The target was a YCII-related domain-containing protein from an unclassified Novosphingobium.

Target sequence: MGKYVMVVQSAAVPGKEAEYRDWYDAVHFHEICAIPGITGGRRLEPTGVAMGGDGPQSLVLYEIEADDPGAVMAEMAARSADGRITRSEFMDRSQSKLWIYADREMEG

Starting antibody Fv, numbered sequentially along each chain: VH: EVQLVESGGGLIQPGGSLRLSCAASGFTFSDYPMSWVRQAPGKGLEWVSVIYLTETAEYADSVKGRFTISRDNSKNTLYLQMSSLRAEDTAVYYCAREYLISFDYWGQGTMVTVSS VL: DIQMTQSPFTLSASVGDRVTITCRASQSVKKFLNWYQQKPGKAPKLLIYAASRLGSGVPSRFSGSESGTDFTLTISSLQPEDFATYYCQQGLEVPYTFGQGTKVEIK

Folding the sequences together gives this model.
């Protein structure tokens, strides 16, 4: 049983930012958190403070506790395909990126 | 306007078979998971089965092996093939659309009565 | 399987009363808790989804709240059209399960 973080970048279709935020808050975040192995998450928005360029419009960090984080990704893909994760007209799919990171233990 | 209309209910003997249909209109049928939910006379609601966009399905334990859910997206129709029917299958059967993690639209139901 | 336990089974109330219905899940259902209204001879109608979000066209006198595995449906001022049976339902995992129902009757 390992601990990981799934980092998700995304953005609204231009002009649909309010609808996107409401949908993500009410529906999408909870659909993702229903996936076995995902224990919670944090929805984040840019503050405007940045170095080296703008960050993504939306950032979500999901906590994972699982033996195989690849299985969590596969289940998310399956639910996206079968409609258990609701498809949204408010999300600009061309801006979506996702990575899974493992905890790195540090000395100190 | 979203409409779901069930049909195919009726009186059947134990051990018999029956096929229910649900005609959908007013939305893009192929974009939504669909479920059957039943209600025995004077009783509460019981989920029966769901079919997903990939046409994979899940069933309540009480109907596994006896009922088969299917969909025909070209006809905007959901089906429930029921076999080996028992008295406890007597109920109104509702067709329901899944959206936003809920059943947001329901048909008016079709009555299935299983008795000698 | 996740068990949903509603209380009370029956509730007598007058027009204008504040009505509270409780639903307890046997384990966490996260935000996957919905409420439905059903009138005699009619199909259920979605009232609340995601524990607290109003369904389309649902009057603002209806509200939902949660604390852990306990969920509450509140009608702030009961209207004549609100006499019905109410069901909670978890949508987190199959088999999707409903509470036993709460019948709200006129006093």
């Amino acid at each position: 049983m390992g601990k990981y973080v799934m980092v998700v970048q995304s953005a609204a279709v231009p002009g649909k930012e309010a609808e996107y935020r409401d949908w993500y808050d009410a529906v999408h975040f909870h659909e993702i958190c229903a996936i076995p192995g995902i224990t919670g998450g944090r929805r984040l928005e840019p503050t405007g403070v940045a170095m080296g360029g703008d960050g993504p419009q939306s950032l979500v960090l999901y906590e994972i506790e699982a033996d195989d984080p690849g299985a969590v990704m596969a289940e998310m893909a399956a639910r996206s395909a079968d409609g258990r994760i609701t498809r949204s007209e408010f999300m600009d799919r061309s801006q979506s990126k996702l990575w899974i990171y493992a905890d790195r233990e540090m000395e100190g | 306007e979203v409409q779901l209309v069930e049909s195919g209910g009726g009186l059947i003997q134990p051990g018999g078979s029956l096929r229910l249909s649900c005609a959908a209109s007013g939305f893009t049928f192929s974009d939504y998971p669909m479920s059957w939910v039943r209600q025995a006379p004077g009783k509460g609601l019981e989920w029966v089965s769901v079919i997903y966009l990939t046409e994979t399905a899940e069933y309540a334990d009480s109907v596994k092996g006896r009922f088969t859910i299917s969909r025909d997206n070209s006809k905007n129709t959901l089906y429930l093939q029921m076999s080996s029917l028992r008295a406890e299958d007597t109920a109104v059967y509702y067709c329901a659309r899944e959206y936003l993690i809920s059943f947001d639209y329901w048909g008016q139901g079709t009555m299935v009565t299983v008795s000698s | 399987d996740i068990q949903m336990t509603q209380s009370p089974f029956t509730l007598s109330a007058s027009v204008g009363d504040r009505v509270t219905i409780t639903c307890r899940a046997s384990q966490s259902v996260k935000k996957f808790l919905n409420w439905y209204q059903q009138k005699p001879g009619k199909a259920p109608k979605l009232l609340i989804y995601a524990a607290s979000r109003l369904g389309s066209g649902v009057p603002s006198r209806f509200s939902g709240s949660e604390s852990g595995t306990d969920f509450t449906l509140t009608i702030s001022s009961l209207q004549p059209e609100d006499f019905a049976t109410y069901y909670c339902q978890q949508g987190l995992e199959v088999p999707y399960t409903f509470g036993q129902g709460t019948k709200v009757e006129i006093k």

Every structure and outcome described here was computed, and no binding was measured.

The first step, VH T54D, was predicted to bind far worse than the starting design. T54, in CDR-H2, had rested against the target's A81 and D82, whereas the aspartate variant could not be placed on the target with confidence. A likely reason was that the edit set one carboxylate beside another, where a small neutral side chain had fitted without repulsion.

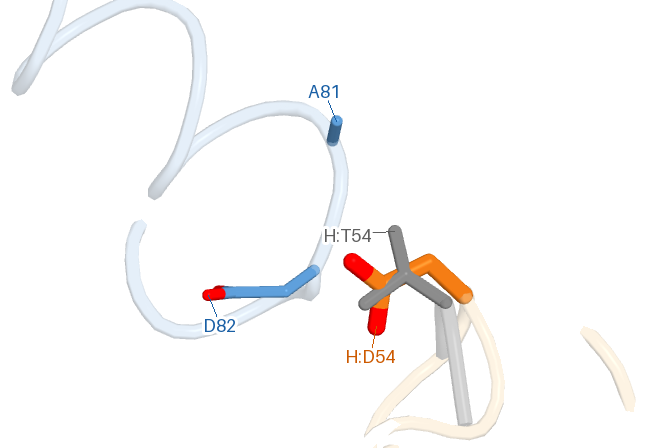
VH T54D is shown near the target's A81 and D82, with the old side chain in gray, the new one in orange and target residues in blue. Dashes in these pictures mark polar contacts in a single prediction; the text goes by what most predictions agree on, which may be fewer bonds.

VL K30V was also strongly disfavored by the calculation. The lysine, in CDR-L1, had lain against the target's C33 and formed a hydrogen bond to its backbone. Valine is short and has no side-chain donor, so it presumably could not replace that interaction. No reliable pose emerged to test this reading, and the starting design remained the running best.

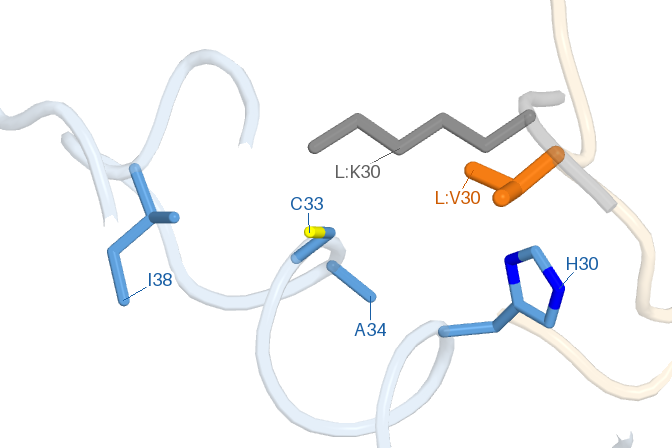
VL K30V is shown with the target's H30, C33, A34 and I38.

With VH Y32H, computed binding went up. Neither the tyrosine nor the histidine at this CDR-H1 position touched the target consistently, but VH L53 gained a contact with the target's R87. The smaller ring may have let the neighboring loops settle differently, an indirect effect at most. The edit was carried forward.

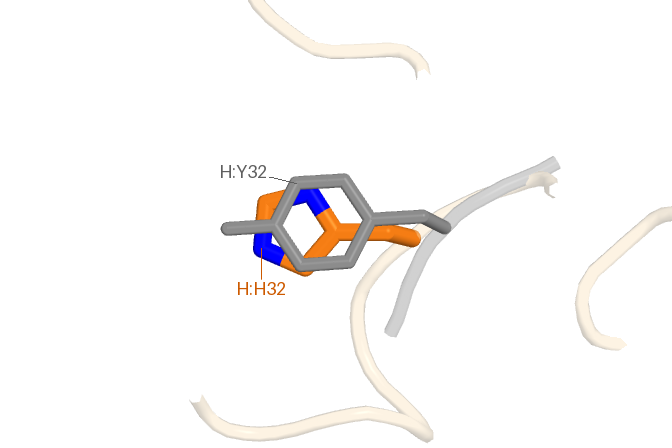
VH Y32H is shown with no target residue near enough to be drawn.

VL G91Q left predicted binding essentially unchanged. This CDR-L3 position made no steady contact with the target as either glycine or glutamine, so the added amide apparently found no partner there. The running best kept its glycine.

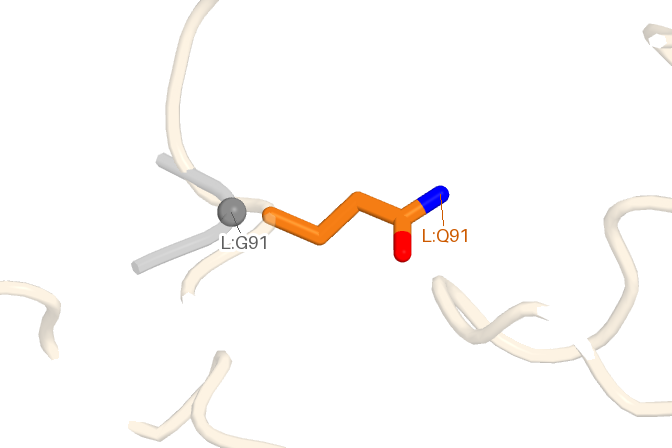
VL G91Q is shown without target residues, as none lies close enough.

The next step, VL A51V, was predicted to improve binding. Both the old and new side chains, in CDR-L2, lacked a lasting contact with the target, and the contacts did not explain the gain. V51 joined VH H32 in the running best.

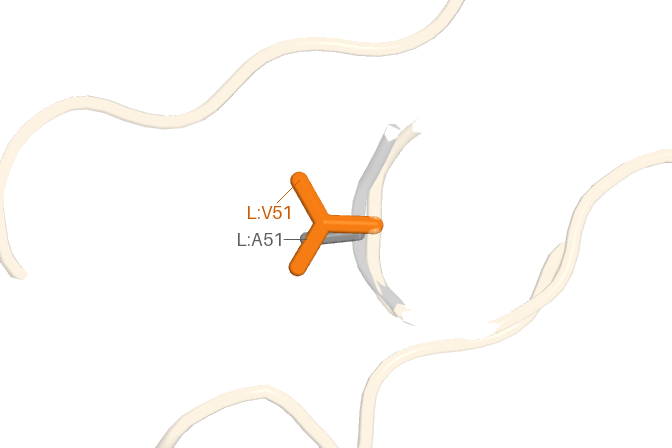
VL A51V is shown, with the target too distant to be drawn.

Predicted binding was reduced by VH L100I. In CDR-H3, the leucine had touched both V27 on a target helix and T86 on a target loop. Isoleucine kept only V27, and the pose shifted. New contacts formed from VH Y99 to the target's V27, from VL F32 to its C33 and from VL K30 to the backbone of its I38. However, VL K31 left the target's H30, VL F32 left E31, and VL R53 lost a salt bridge to D22. Shape seemed to matter more than hydrophobicity, since moving the branch toward the backbone was enough to rearrange the interface. Leucine stayed.

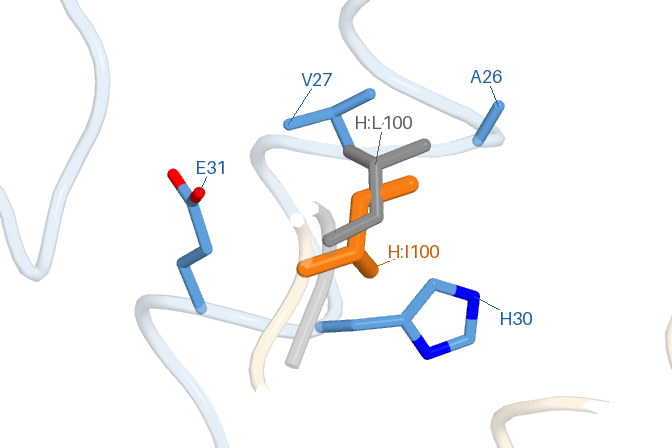
VH L100I is shown near the target's A26, V27, H30 and E31, with the old binder laid onto the new pose.

VH D31Y/I101L was predicted to bind worse than the running best. D31, in CDR-H1, had formed a salt bridge with the target's R87, which the uncharged tyrosine only grazed. In CDR-H3, I101 had lain against the target's E31, but leucine made no steady contact, and VL F32 lost its hold on E31 too. Either edit could have caused the decline, and both were dropped.

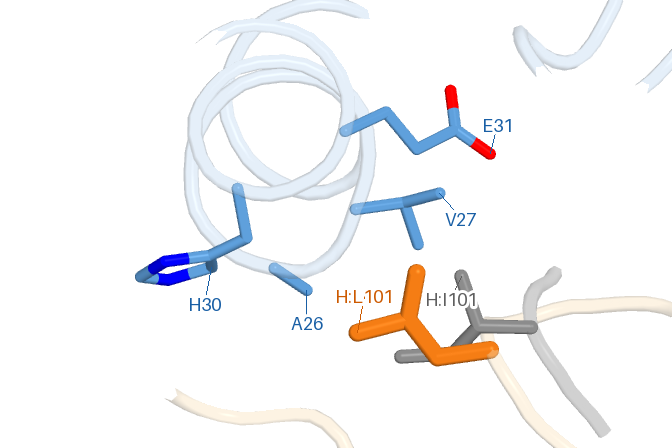
VH I101L is shown with the target's A26, V27, H30 and E31.

Computed binding went down with VH P33L. Leucine still met the target's G83, as the CDR-H1 proline had, and VL L92 picked up a contact with the target's A34. Elsewhere, VH Y99 parted from the target's T86, VL F32 from E31 and VL R53 from D22. A glycine lets a partner approach its backbone closely, and the compact proline ring probably suited that surface better than a longer, more mobile side chain. Proline was retained.

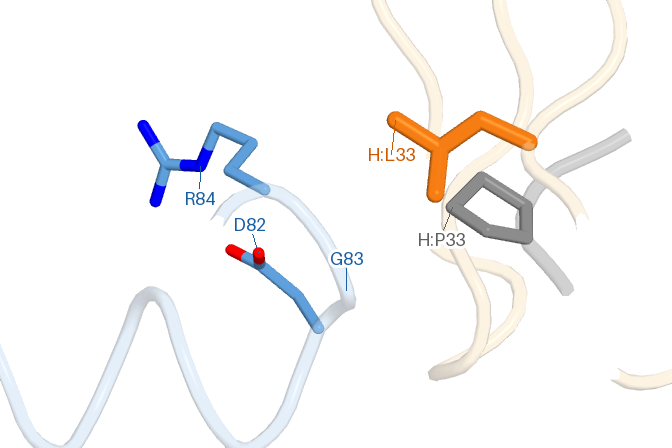
VH P33L is shown with the target's D82, G83 and R84.

The pair VH L53V/VL F32L was predicted to impair binding. In CDR-H2, L53 had covered the target's D82, G83 and R87 while forming a backbone-to-backbone hydrogen bond with D82. Valine preserved that bond and the packing on D82 but fell short of the other residues. In CDR-L1, F32 had spanned the target's H30, E31 and A34, of which leucine reached only A34. The salt bridge from VL R53 to the target's D22 also disappeared, although VL K30 gained a hydrogen bond to the backbone of I38 and VL L92 touched A34. Both smaller side chains covered less of the target, but their effects could not be separated, and neither was kept.

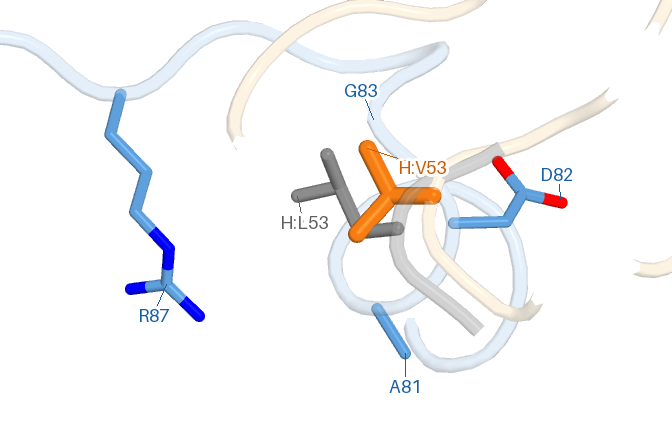
VH L53V is shown with the target's A81, D82, G83 and R87.

VH L53F was predicted to bind much worse than the running best. Leucine's fit against the target's D82, G83 and R87 gave way to a complex with no dependable pose. The rigid ring may have been too bulky for a site where the two backbones came close enough to hydrogen-bond.

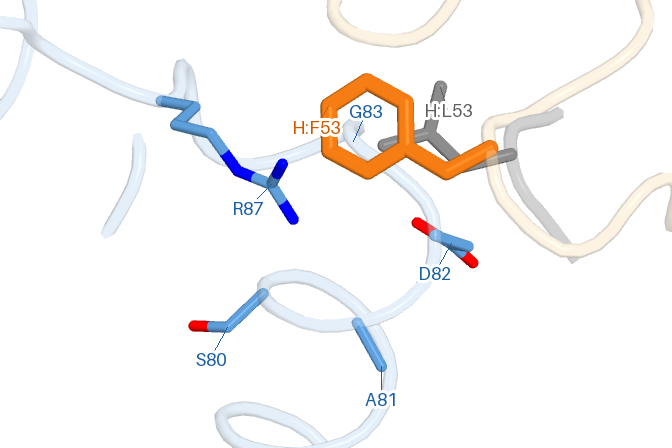
VH L53F is shown with the target's S80, A81, D82, G83 and R87.

With VH L53Y, computed binding likewise fell sharply, and again the binder could not be positioned confidently. Adding a hydroxyl to the ring did not help. Together with the shorter reach of valine, the aromatic variants suggested that this target loop suited a medium-sized aliphatic side chain, and leucine remained in place.

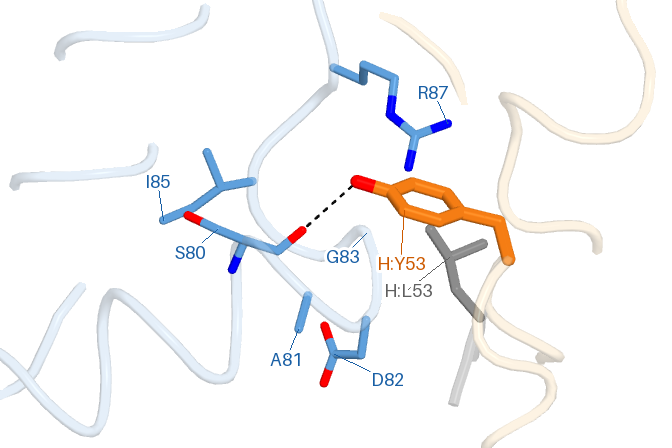
VH L53Y is shown with the target's S80, A81, D82, G83, I85 and R87.

VH E98I/I101R, both in CDR-H3, was favored by the calculation. Position 98 had no steady target contact before or after. At 101, isoleucine had merely packed against the target's E31, whereas arginine kept that packing, added a salt bridge to E31 and formed a hydrogen bond to the backbone of the target's R84. It also came near the like charge of the target's R79. Meanwhile, VL K30 lost its hydrogen bond to the target's C33, and VL F32 left A34. The arginine's polar contacts offered a plausible explanation, but removing the charge of E98 could also have contributed. Both edits entered the running best.

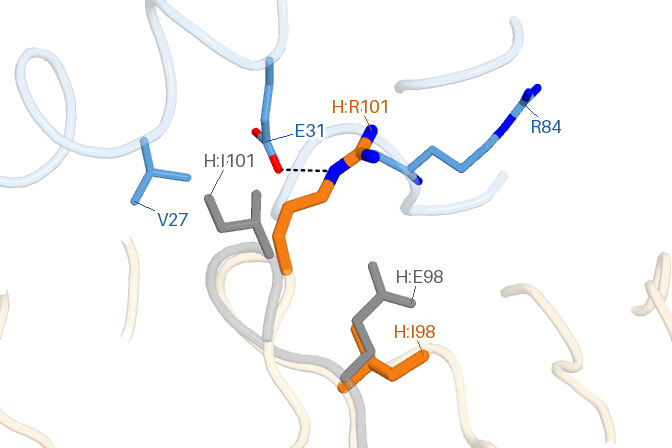
VH E98I/I101R is shown with the target's V27, E31 and R84.

Predicted binding was greatly reduced by VH Y99R/VL A50W. Y99, in CDR-H3, had rested on the target's T86, and A50, in CDR-L2, had just brushed its A26 and V27. The variant yielded no trustworthy pose. Tryptophan might have crowded the helix, or arginine might have been a poor substitute for the ring against T86, but the step could not distinguish these possibilities. Both edits were discarded.

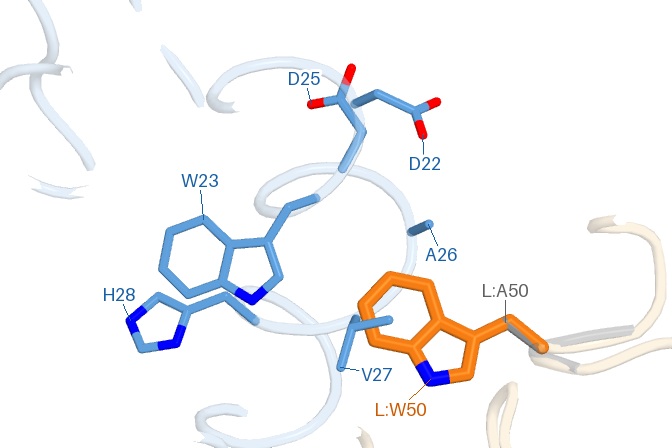
VL A50W is shown near the target's D22, W23, D25, A26, V27 and H28, with the variant laid onto the earlier design's pose.

VH Y52R/R101I was disfavored by the calculation. In CDR-H2, R52 touched the target's D82 and R84 as tyrosine had, but brought a positive charge close to R84. Restoring isoleucine at 101 preserved the packing on the target's E31 while removing the salt bridge and the hydrogen bond to R84. VL K30 regained its bond to the target's C33, and VL F32 its contact with A34. The result was consistent with a useful role for R101, though repulsion at position 52 could also have explained it. The running best was unchanged.

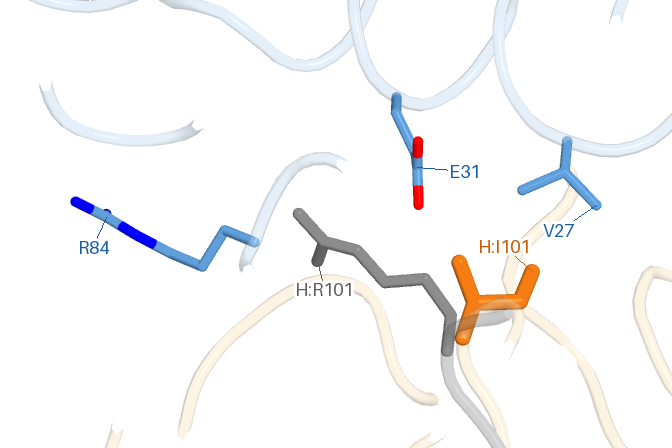
VH R101I is shown with the target's V27, E31 and R84.

VL F32W was predicted to impair binding severely. Tryptophan touched the target's V27, H30 and E31, just as phenylalanine did in the running best, and the only other change was that VH R101 no longer lay near the target's R79. The larger ring may have fitted the helix less well, but the contacts did not account for so large a drop. Phenylalanine was kept.

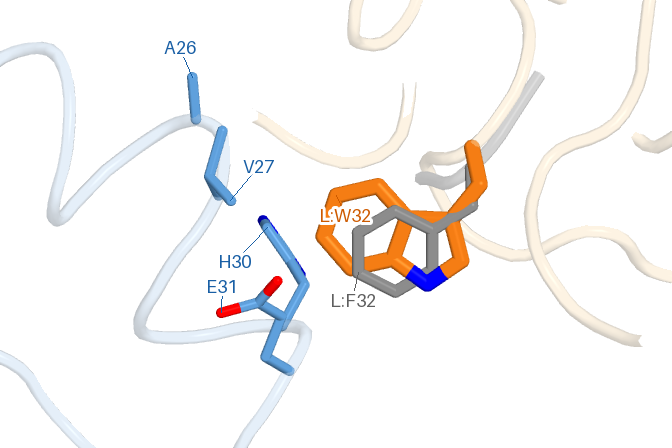
VL F32W is shown with the target's A26, V27, H30 and E31.

The best design overall carried VH Y32H/E98I/I101R and VL A51V. It had a confidently modelled interface and was predicted to bind far better than the starting design.

Final design: VH: EVQLVESGGGLIQPGGSLRLSCAASGFTFSDHPMSWVRQAPGKGLEWVSVIYLTETAEYADSVKGRFTISRDNSKNTLYLQMSSLRAEDTAVYYCARIYLRSFDYWGQGTMVTVSS VL: DIQMTQSPFTLSASVGDRVTITCRASQSVKKFLNWYQQKPGKAPKLLIYAVSRLGSGVPSRFSGSESGTDFTLTISSLQPEDFATYYCQQGLEVPYTFGQGTKVEIK

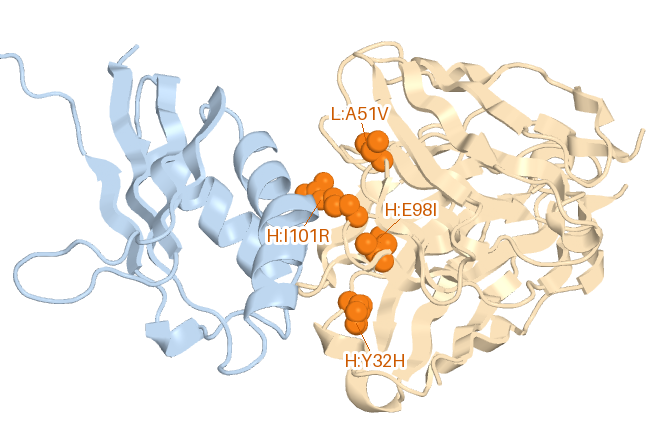
The whole final complex is shown with the target in pale blue, the binder in pale orange and the side chains that differ from the start as orange spheres.

The predictions favored a binder that gripped both the target's D82–R87 stretch and its helical surface from D22 to E31. On the first, they favored compact VH P33 against G83, neutral VH T54 beside D82 and aliphatic VH L53 along the backbone, with VH Y52 and Y99 supplying rings against R84 and T86. VH L100 linked the two regions, and VL F32 lay across the helix, flanked by VL K31 on the target's H30. Opposite charges paired VH D31 with the target's R87, VH R101 with E31 and VL R53 with D22, although none of these pairs was tested alone. Away from direct contact, VH H32 and VL V51 each improved predicted binding, while VH I98 was favored only in company with R101.

The clearest things to avoid, by the calculation, were an acid at VH 54, aromatic rings at VH 53, valine in place of VL K30 and tryptophan at VL 32, followed by leucine at VH 33 and isoleucine at VH 100. Across the interface, the predictions favored matched shape and complementary charge over added bulk.